# Fitting a minibinder to the basic face of an ArsR family regulator

The binder covered an arginine-rich surface of an ArsR family transcriptional regulator from Halobacteria, where helices presented a proline and a tyrosine among the positive charges and strand residues lined one edge. The 86-residue minibinder met this surface mainly with its largely acidic fourth helix. All structures and binding effects here were computed, not measured.

Target sequence: MNGRQSKRADEPTPRDHGHDGQPELADISTETVCDLLGDRYARRLLTLLVERPRTGRELIEETDMSRPTVYRRLGRLRTSGLVRTETELDTDGHHRNRFYATVNGCDFAVGDTGIETRVRPSDDDRSGRGGSITSGHDE

Starting binder: SRVIKEIEEEFFKLFQELVSEGRIDDIEKQKELARKLLKKGYSKKEFEKAIEEFAETIRKKSPKYEEAADAFHGSFLDALEEVLKE

Predicted structure:
């Protein structure tokens, strides 16, 4: 992934080791975003995750995609930083991942040097709200 | 079916290793396995059939490993695709 030319003068040096945010979104290349959003399966999964977080089982059930197709795309989305996971225990005592979109939009601009992309971070990605209220509070 | 079962045995060995190490998504070990199996002359379709049957067997016989089996299935297909581009 070397050879980026537009990273010249305006990029702030990454001198933060106490930076507040998760830096995964800052490093997503335009090529990666375009590849994933050009994949109809990845788009479908991301659309569902932007609406609300979901487990892999929910994604399989709601899309009629095969299990490997879902997990193939979730893996690519997670590696790219567009999706993150939180582990939870299900009712059987097994660990399950819940998948979260880290973005809620993306902007594209066509310029003299090519296509530029900017992702919009999701509020849930930075939120410390008690999202766990929805599970296991009732008697 | 004999060929499929031989491939499934290799998948099971690697799956157990990766699950025990918490590395089910580690594509490099899966690429090593794909290279080994390609050298033995197995076809892409045989791999795809075997990994599908393997994951289904895990889901049916060991449901607590369902997510790991599905993740292994997806990672192996990615690994196979990468190896075939080499």
């Amino acid at each position: 992934m070397n050879g980026r030319q537009s990273k010249r003068a305006d990029e702030p040096t990454p001198r933060d080791h106490g930076h507040d945010g998760q830096p995964e979104l800052a490093d997503i290349s335009t090529e990666t975003v375009c590849d994933l959003l050009g994949d109809r399966y990845a788009r479908r999964l991301l659309t569902l995750l932007v609406e609300r977080p979901r487990t892999g089982r929910e994604l399989i059930e709601e899309t009629d995609m095969s299990r490997p197709t879902v997990y193939r795309r979730l893996g690519r989305l997670r590696t790219s930083g567009l999706v993150r996971t939180e582990t939870e225990l299900d009712t059987d005592g097994h660990h399950r991942n819940r998948f979260y979109a880290t973005v809620n939009g993306c902007d594209f601009a066509v310029g003299d040097t090519g296509i530029e992309t900017r992702v919009r971070p999701s509020d849930d990605d930075r939120s410390g709200r008690g999202g766990s209220i929805t599970s296991g509070h009732d008697e | 079916s004999r060929v499929i079962k031989e491939i499934e045995e290799e998948f099971f060995k690697l799956f157990q290793e990766l699950v025990s190490e918490g590395r089910i998504d580690d594509i490099e070990k899966q690429k090593e396995l794909a290279r080994k199996l390609l050298k033995k002359g197995y076809s892409k379709k045989e791999f795809e059939k075997a990994i599908e049957e393997f994951a289904e067997t895990i889901r049916k016989k060991s449901p607590k490993y369902e997510e790991a089996a599905d993740a292994f299935h997806g990672s192996f297909l990615d690994a196979l695709e990468e190896v075939l581009k080499e």

Each variant was made from the template, meaning the best design so far. Mutated positions always belong to the binder.

## Helix 4 and its neighbours

The first variant changed K to M at position 64 and E to R at position 67. The loop residue K64 had rested against target H94, while E67 in helix 4 had touched target Y71 and hydrogen-bonded to target N97. Predicted affinity was far lower, and the binder could not be placed reliably. An arginine probably suited this basic surface poorly, though its effect was not isolated.

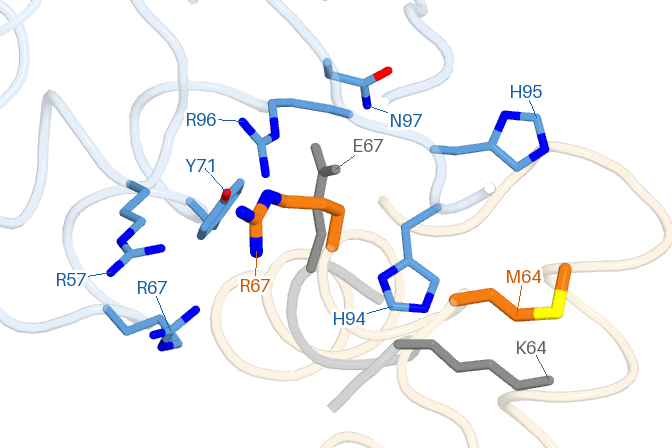
E to R at position 67 and K to M at position 64 near target Y71, H94 and N97, with old side chains gray, new ones orange and target residues blue. These views use one predicted model apiece and draw its polar contacts as dashes; only those that persist from model to model count as bonds in the text.

Next came R to E at position 59, in helix 3 against target R67, and E to L at position 67, the partner of target N97. The variant ranked far worse, with no dependable binding geometry. Leucine's side chain cannot hydrogen-bond, which may have outweighed any relief of repulsion between the arginines.

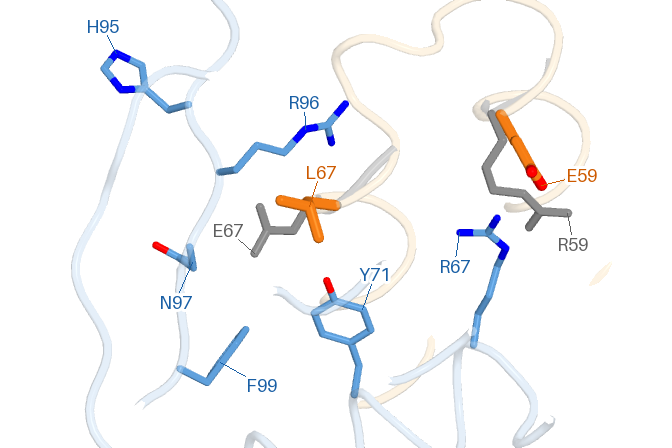
E to L at position 67 and R to E at position 59, overlaid on the template's pose near target R67, Y71 and N97.

R to Q at position 59, beside target R67, was paired with D to E at position 78, which had formed salt bridges from helix 4 to target R72 and R76. The predicted effect was negative, and the docking became uncertain. Since position 78 kept its charge, side-chain length or the lost packing of binder R59 may have mattered.

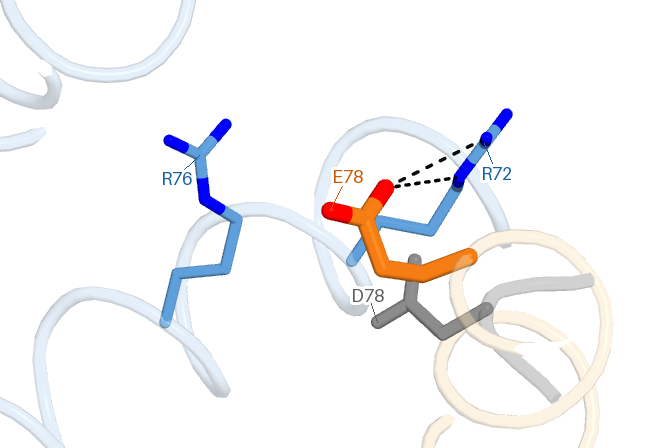
D to E at position 78, beside target R72 and R76.

Within helix 4, D to N at position 70 accompanied L to M at position 77. The aspartate had paired with target R67 and touched target Y71, and the leucine had lain against target R72. The modelled interface deteriorated sharply, leaving no trustworthy contacts. Neutralizing the salt bridge was a plausible cause.

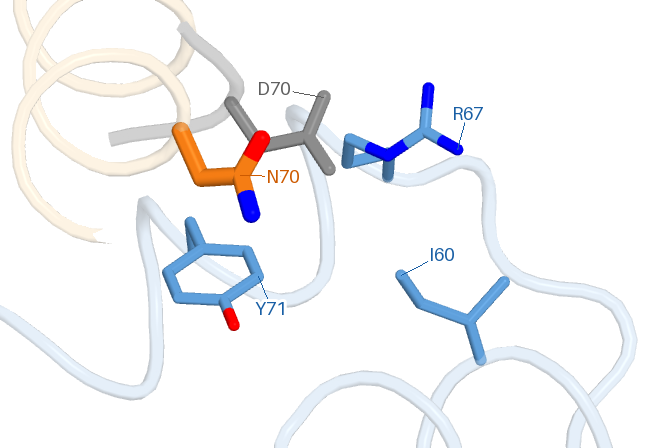
D to N at position 70, near target R67 and Y71.

Another variant combined G to R at position 74, which had grazed target P68 and R72, with L to F at position 77, also against target R72. It was predicted to weaken binding greatly, and no clear arrangement emerged. Extra bulk and positive charge may have held helix 4 away from the target.

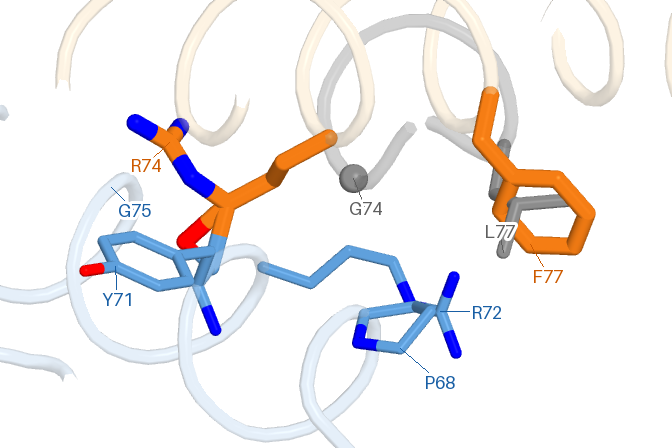
G to R at position 74 and L to F at position 77, facing target P68 and R72.

K to L at position 64 altered the contact with target H94, while E to Q at position 66 replaced the helix 4 acid bridging target R57 and R67. The pair ranked far worse, and its placement was doubtful. Glutamine has roughly glutamate's shape, so lost charge was a likely contributor.

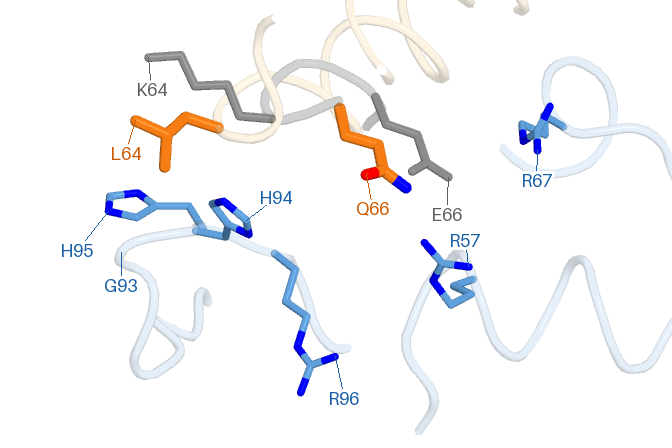
K to L at position 64 and E to Q at position 66, near target R57, R67 and H94.

E to I at position 66 removed the same acid, this time with L to F at position 77, the neighbour of target R72. Predicted affinity was much lower, without a well-defined complex. Isoleucine presumably left target R57 and R67 short of a countercharge.

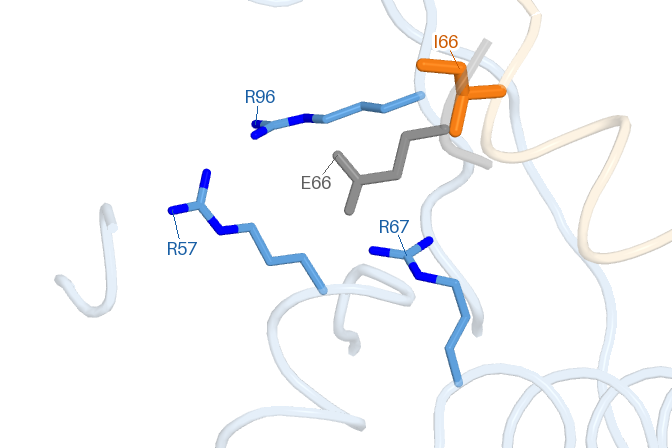
E to I at position 66, among target R57, R67 and R96.

## The rim near target R78 and the central contacts

D to E at position 25 lengthened a loop acid that had paired with target R78, and F to M at position 47 changed a helix 3 residue with no persistent target contact. The modelled interface improved, and this variant became the template. Binder E25 kept the salt bridge, M47 stayed off the interface, and L77 gained contact with target P68. Longer reach or repacking within the binder might have adjusted its seating, but neither mutation was tested alone.

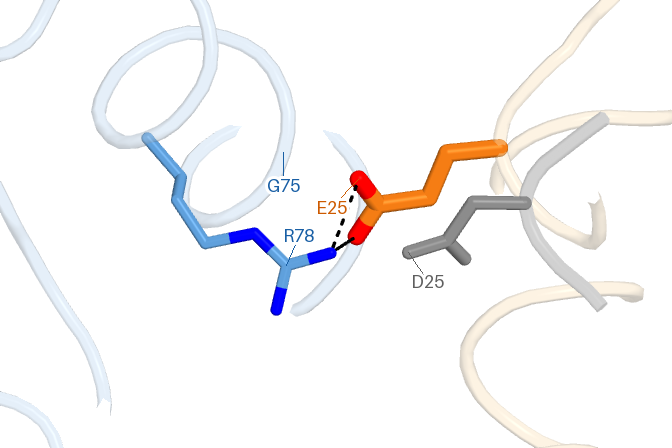
D to E at position 25, near target G75 and R78.

On this template, R to I at position 59, against target R67, joined D to E at position 78, the partner of target R72 and R76. The predicted effect was strongly negative, and the binder's position was unresolved. Both variants carrying E78 had lost ground, hinting that the shorter acid fitted better, but both also lacked binder R59.

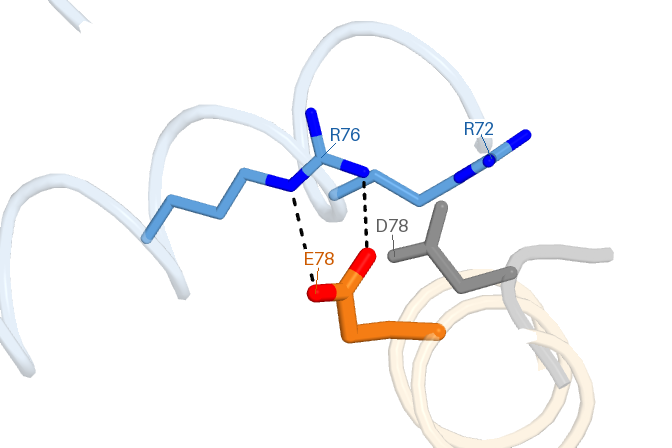
D to E at position 78, with target R72 and R76.

K to M at position 64, next to target H94, was then tried with D to I at position 70, which had engaged target R67 and Y71. The variant ranked far worse and yielded no credible docking. As with asparagine at position 70, the missing negative charge offered a likely explanation.

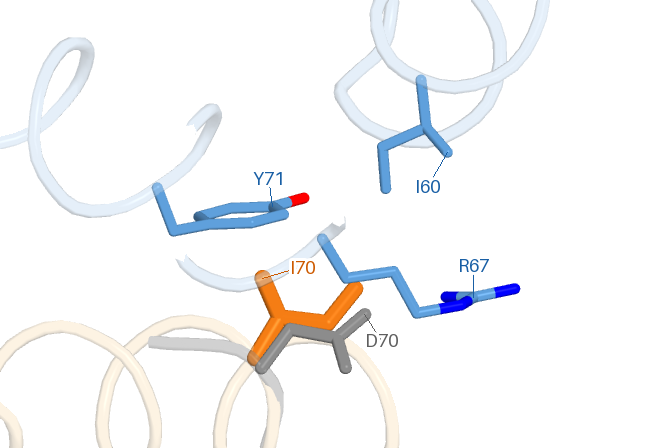
D to I at position 70, superimposed on the template's pose near target R67 and Y71.

K to F at position 64 and L to F at position 77 put aromatic rings where lysine had met target H94 and leucine had met target P68 and R72. Predicted affinity was far lower. Both phenylalanines retained those partners, so the contacts did not explain the loss.

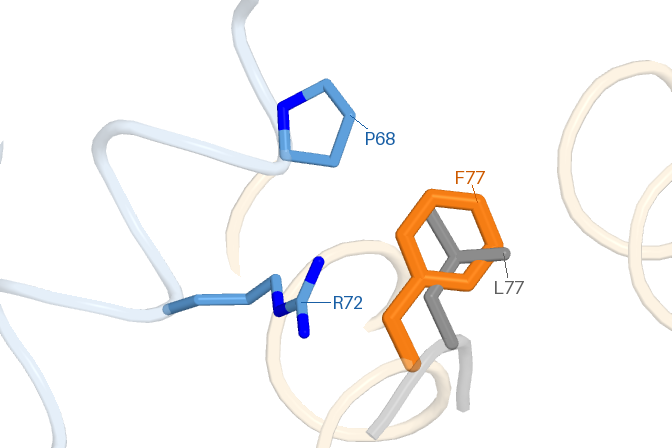
L to F at position 77, against target P68 and R72.

## Around target Y71 and the strand edge

E to Y at position 67 and D to Y at position 70 replaced acids that had flanked target Y71 and engaged target N97 and R67, respectively. The modelled interface deteriorated severely, and new contacts could not be assigned. The rings may have crowded the site while removing useful charge.

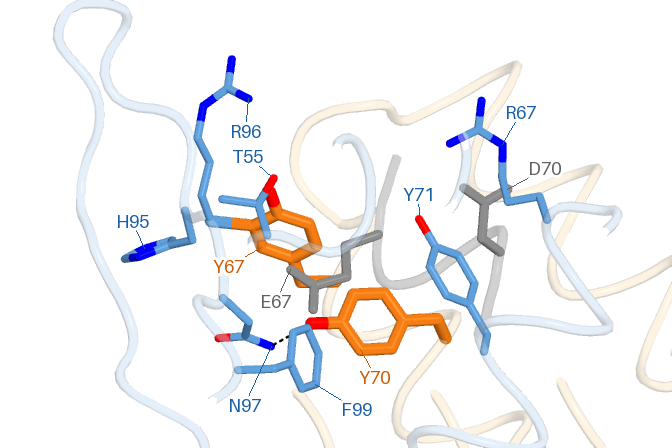
E to Y at position 67 and D to Y at position 70, around target R67, Y71 and N97.

E to D at position 67 shortened the side chain reaching target Y71 and N97, and L to V at position 77 shortened the one covering target P68 and R72. Together they were predicted to weaken binding substantially. No reliable geometry remained despite the unchanged charge, suggesting that reach mattered at one or both sites.

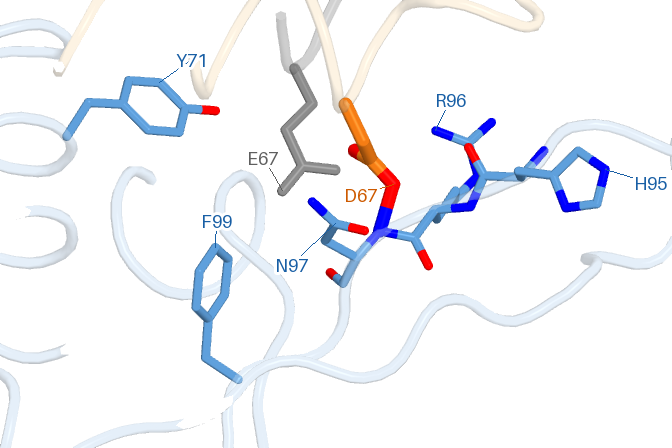
E to D at position 67, near target Y71 and N97.

E to N at position 67, again opposite target Y71 and N97, came with E to H at position 81, a helix 4 salt-bridge partner of target R72. This ranked far worse, with an uncertain binding mode. Asparagine can hydrogen-bond but may have been too short, and both mutations removed negative charge.

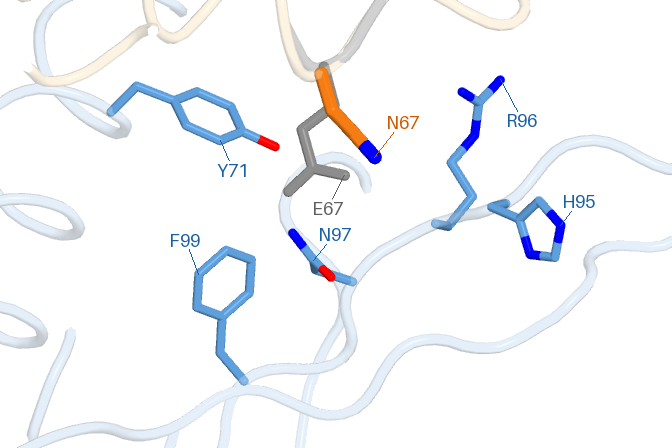
E to N at position 67, laid over the template's pose beside target Y71 and N97.

The next variant carried E to D at position 66, which had bridged target R57 and R67, and L to I at position 77, over target P68 and R72. Predicted affinity was much lower. Binder D66 paired with target R96 instead, and I77 kept only target R72. Binder E67 also shifted toward target R96, losing its packing against target Y71 and N97 and a hydrogen bond to the latter. Small shape changes had apparently disturbed contacts along the helix.

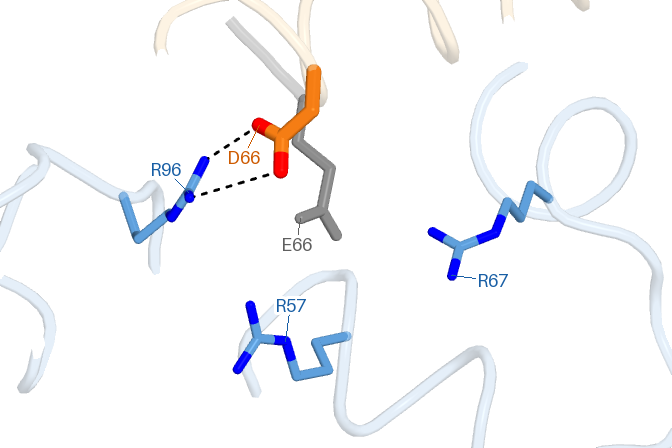
E to D at position 66, among target R57, R67 and R96.

## The helical face and the adjoining loop

R to E at position 59 reversed the charge beside target R67, while L to A at position 77 trimmed the residue on target P68 and R72. The predicted effect was strongly negative, and no firm placement was found. Lost packing at either site may have outweighed the more complementary charge.

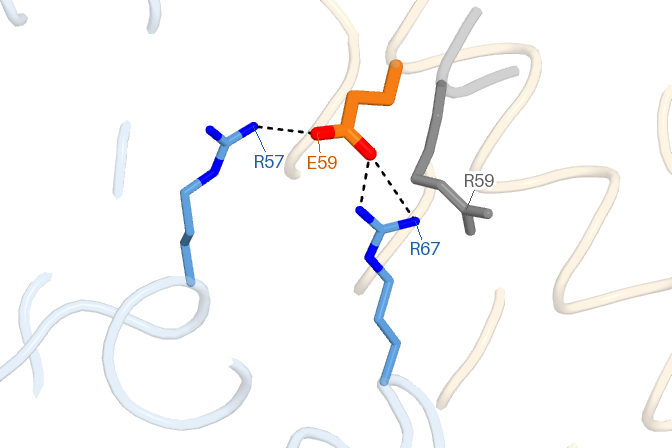
R to E at position 59, near target R57 and R67.

K to S at position 39, in helix 2 and without lasting target contact, was combined with A to I at position 71, in helix 4, where alanine had only brushed target Y71. Predicted affinity was higher, and both mutations entered the template. Binder I71 now sat against the tyrosine, binder E67 gained a hydrogen bond to it, and S39 remained off the interface. Better coverage of the ring was the likely reason, although a contribution from serine could not be excluded.

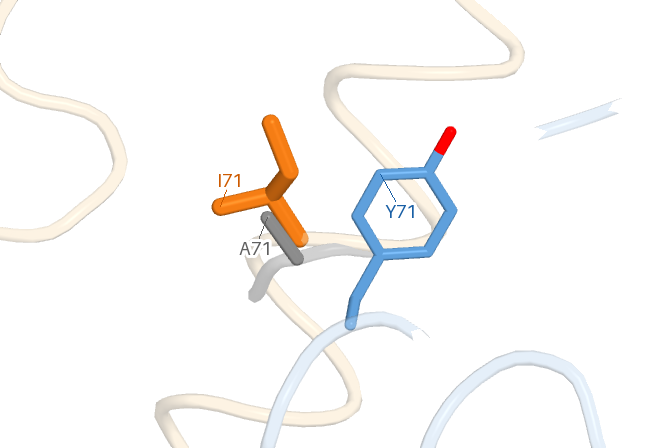
A to I at position 71, beside target Y71.

I to T at position 71, against target Y71, was then coupled with E to K at position 81, the partner of target R72. The modelled interface deteriorated greatly, and the binder's orientation became unclear. Threonine offered less nonpolar surface, and lysine probably repelled the target's arginines.

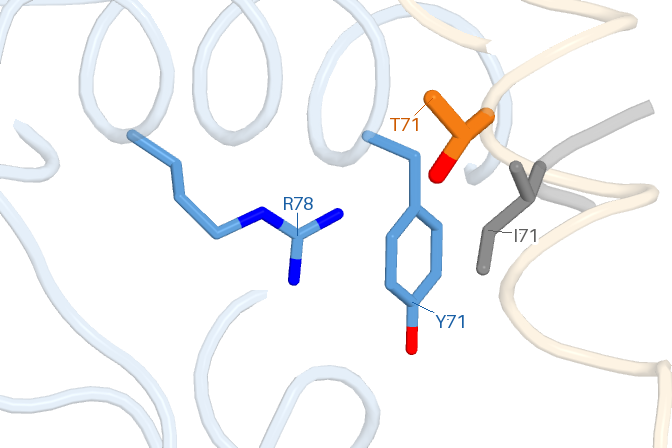
I to T at position 71, near target Y71 and R78.

P to K at position 63 changed a loop residue that had skimmed target H94 and R96, and E to A at position 81 removed the acid paired with target R72. The variant ranked far worse. Binder K63 lay close to target R57 and R96, while A81 scarcely reached target R72. Repulsion, a looser loop and the lost salt bridge could each have contributed.

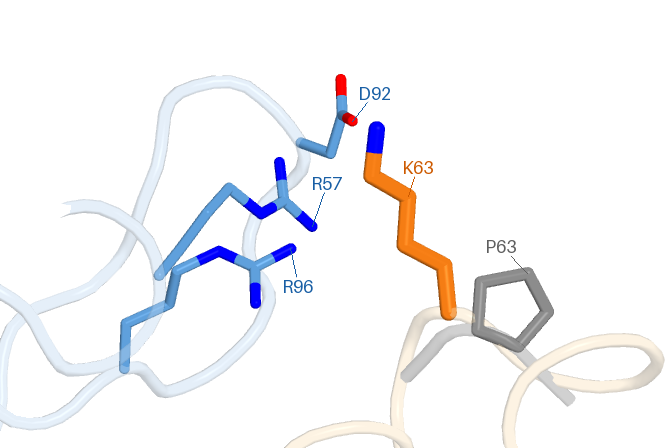
P to K at position 63, near target R57 and R96.

## The interface as a whole

The best design carried D to E at position 25, K to S at position 39, F to M at position 47 and A to I at position 71. It ranked far better than the start, with a confidently modelled interface.

Final binder: SRVIKEIEEEFFKLFQELVSEGRIEDIEKQKELARKLLSKGYSKKEMEKAIEEFAETIRKKSPKYEEAADIFHGSFLDALEEVLKE

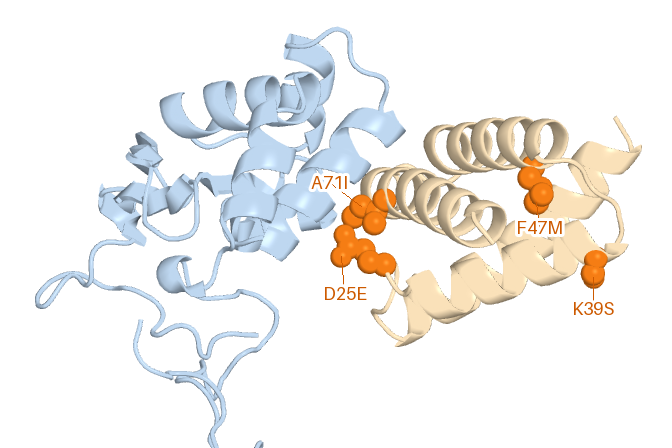
The final complex, with the target pale blue, the binder pale orange and side chains that differ from the start as orange spheres.

The predictions favored an acidic helix with side chains of the appropriate reach. Binder E66 paired with target R57, R67 and R96, binder D70 with target R67, binder D78 with target R72 and R76, and binder E81 with target R72. Binder E67 hydrogen-bonded to target Y71 and N97. The peripheral salt bridge from position 25 was not among the final contacts.

Between the charges, the favored design set I71 against the target's tyrosine, H73 against target P68, and L77 across target P68 and R72. It also retained K64 on target H94 and R59 on target R67, despite the arginines' like charges.

The predictions disfavored variants that removed or resized the helix 4 acids, added positive charge facing the target, or replaced L77, even with a similar residue. Because mutations always came in pairs, these preferences were better supported as a pattern than at any single position.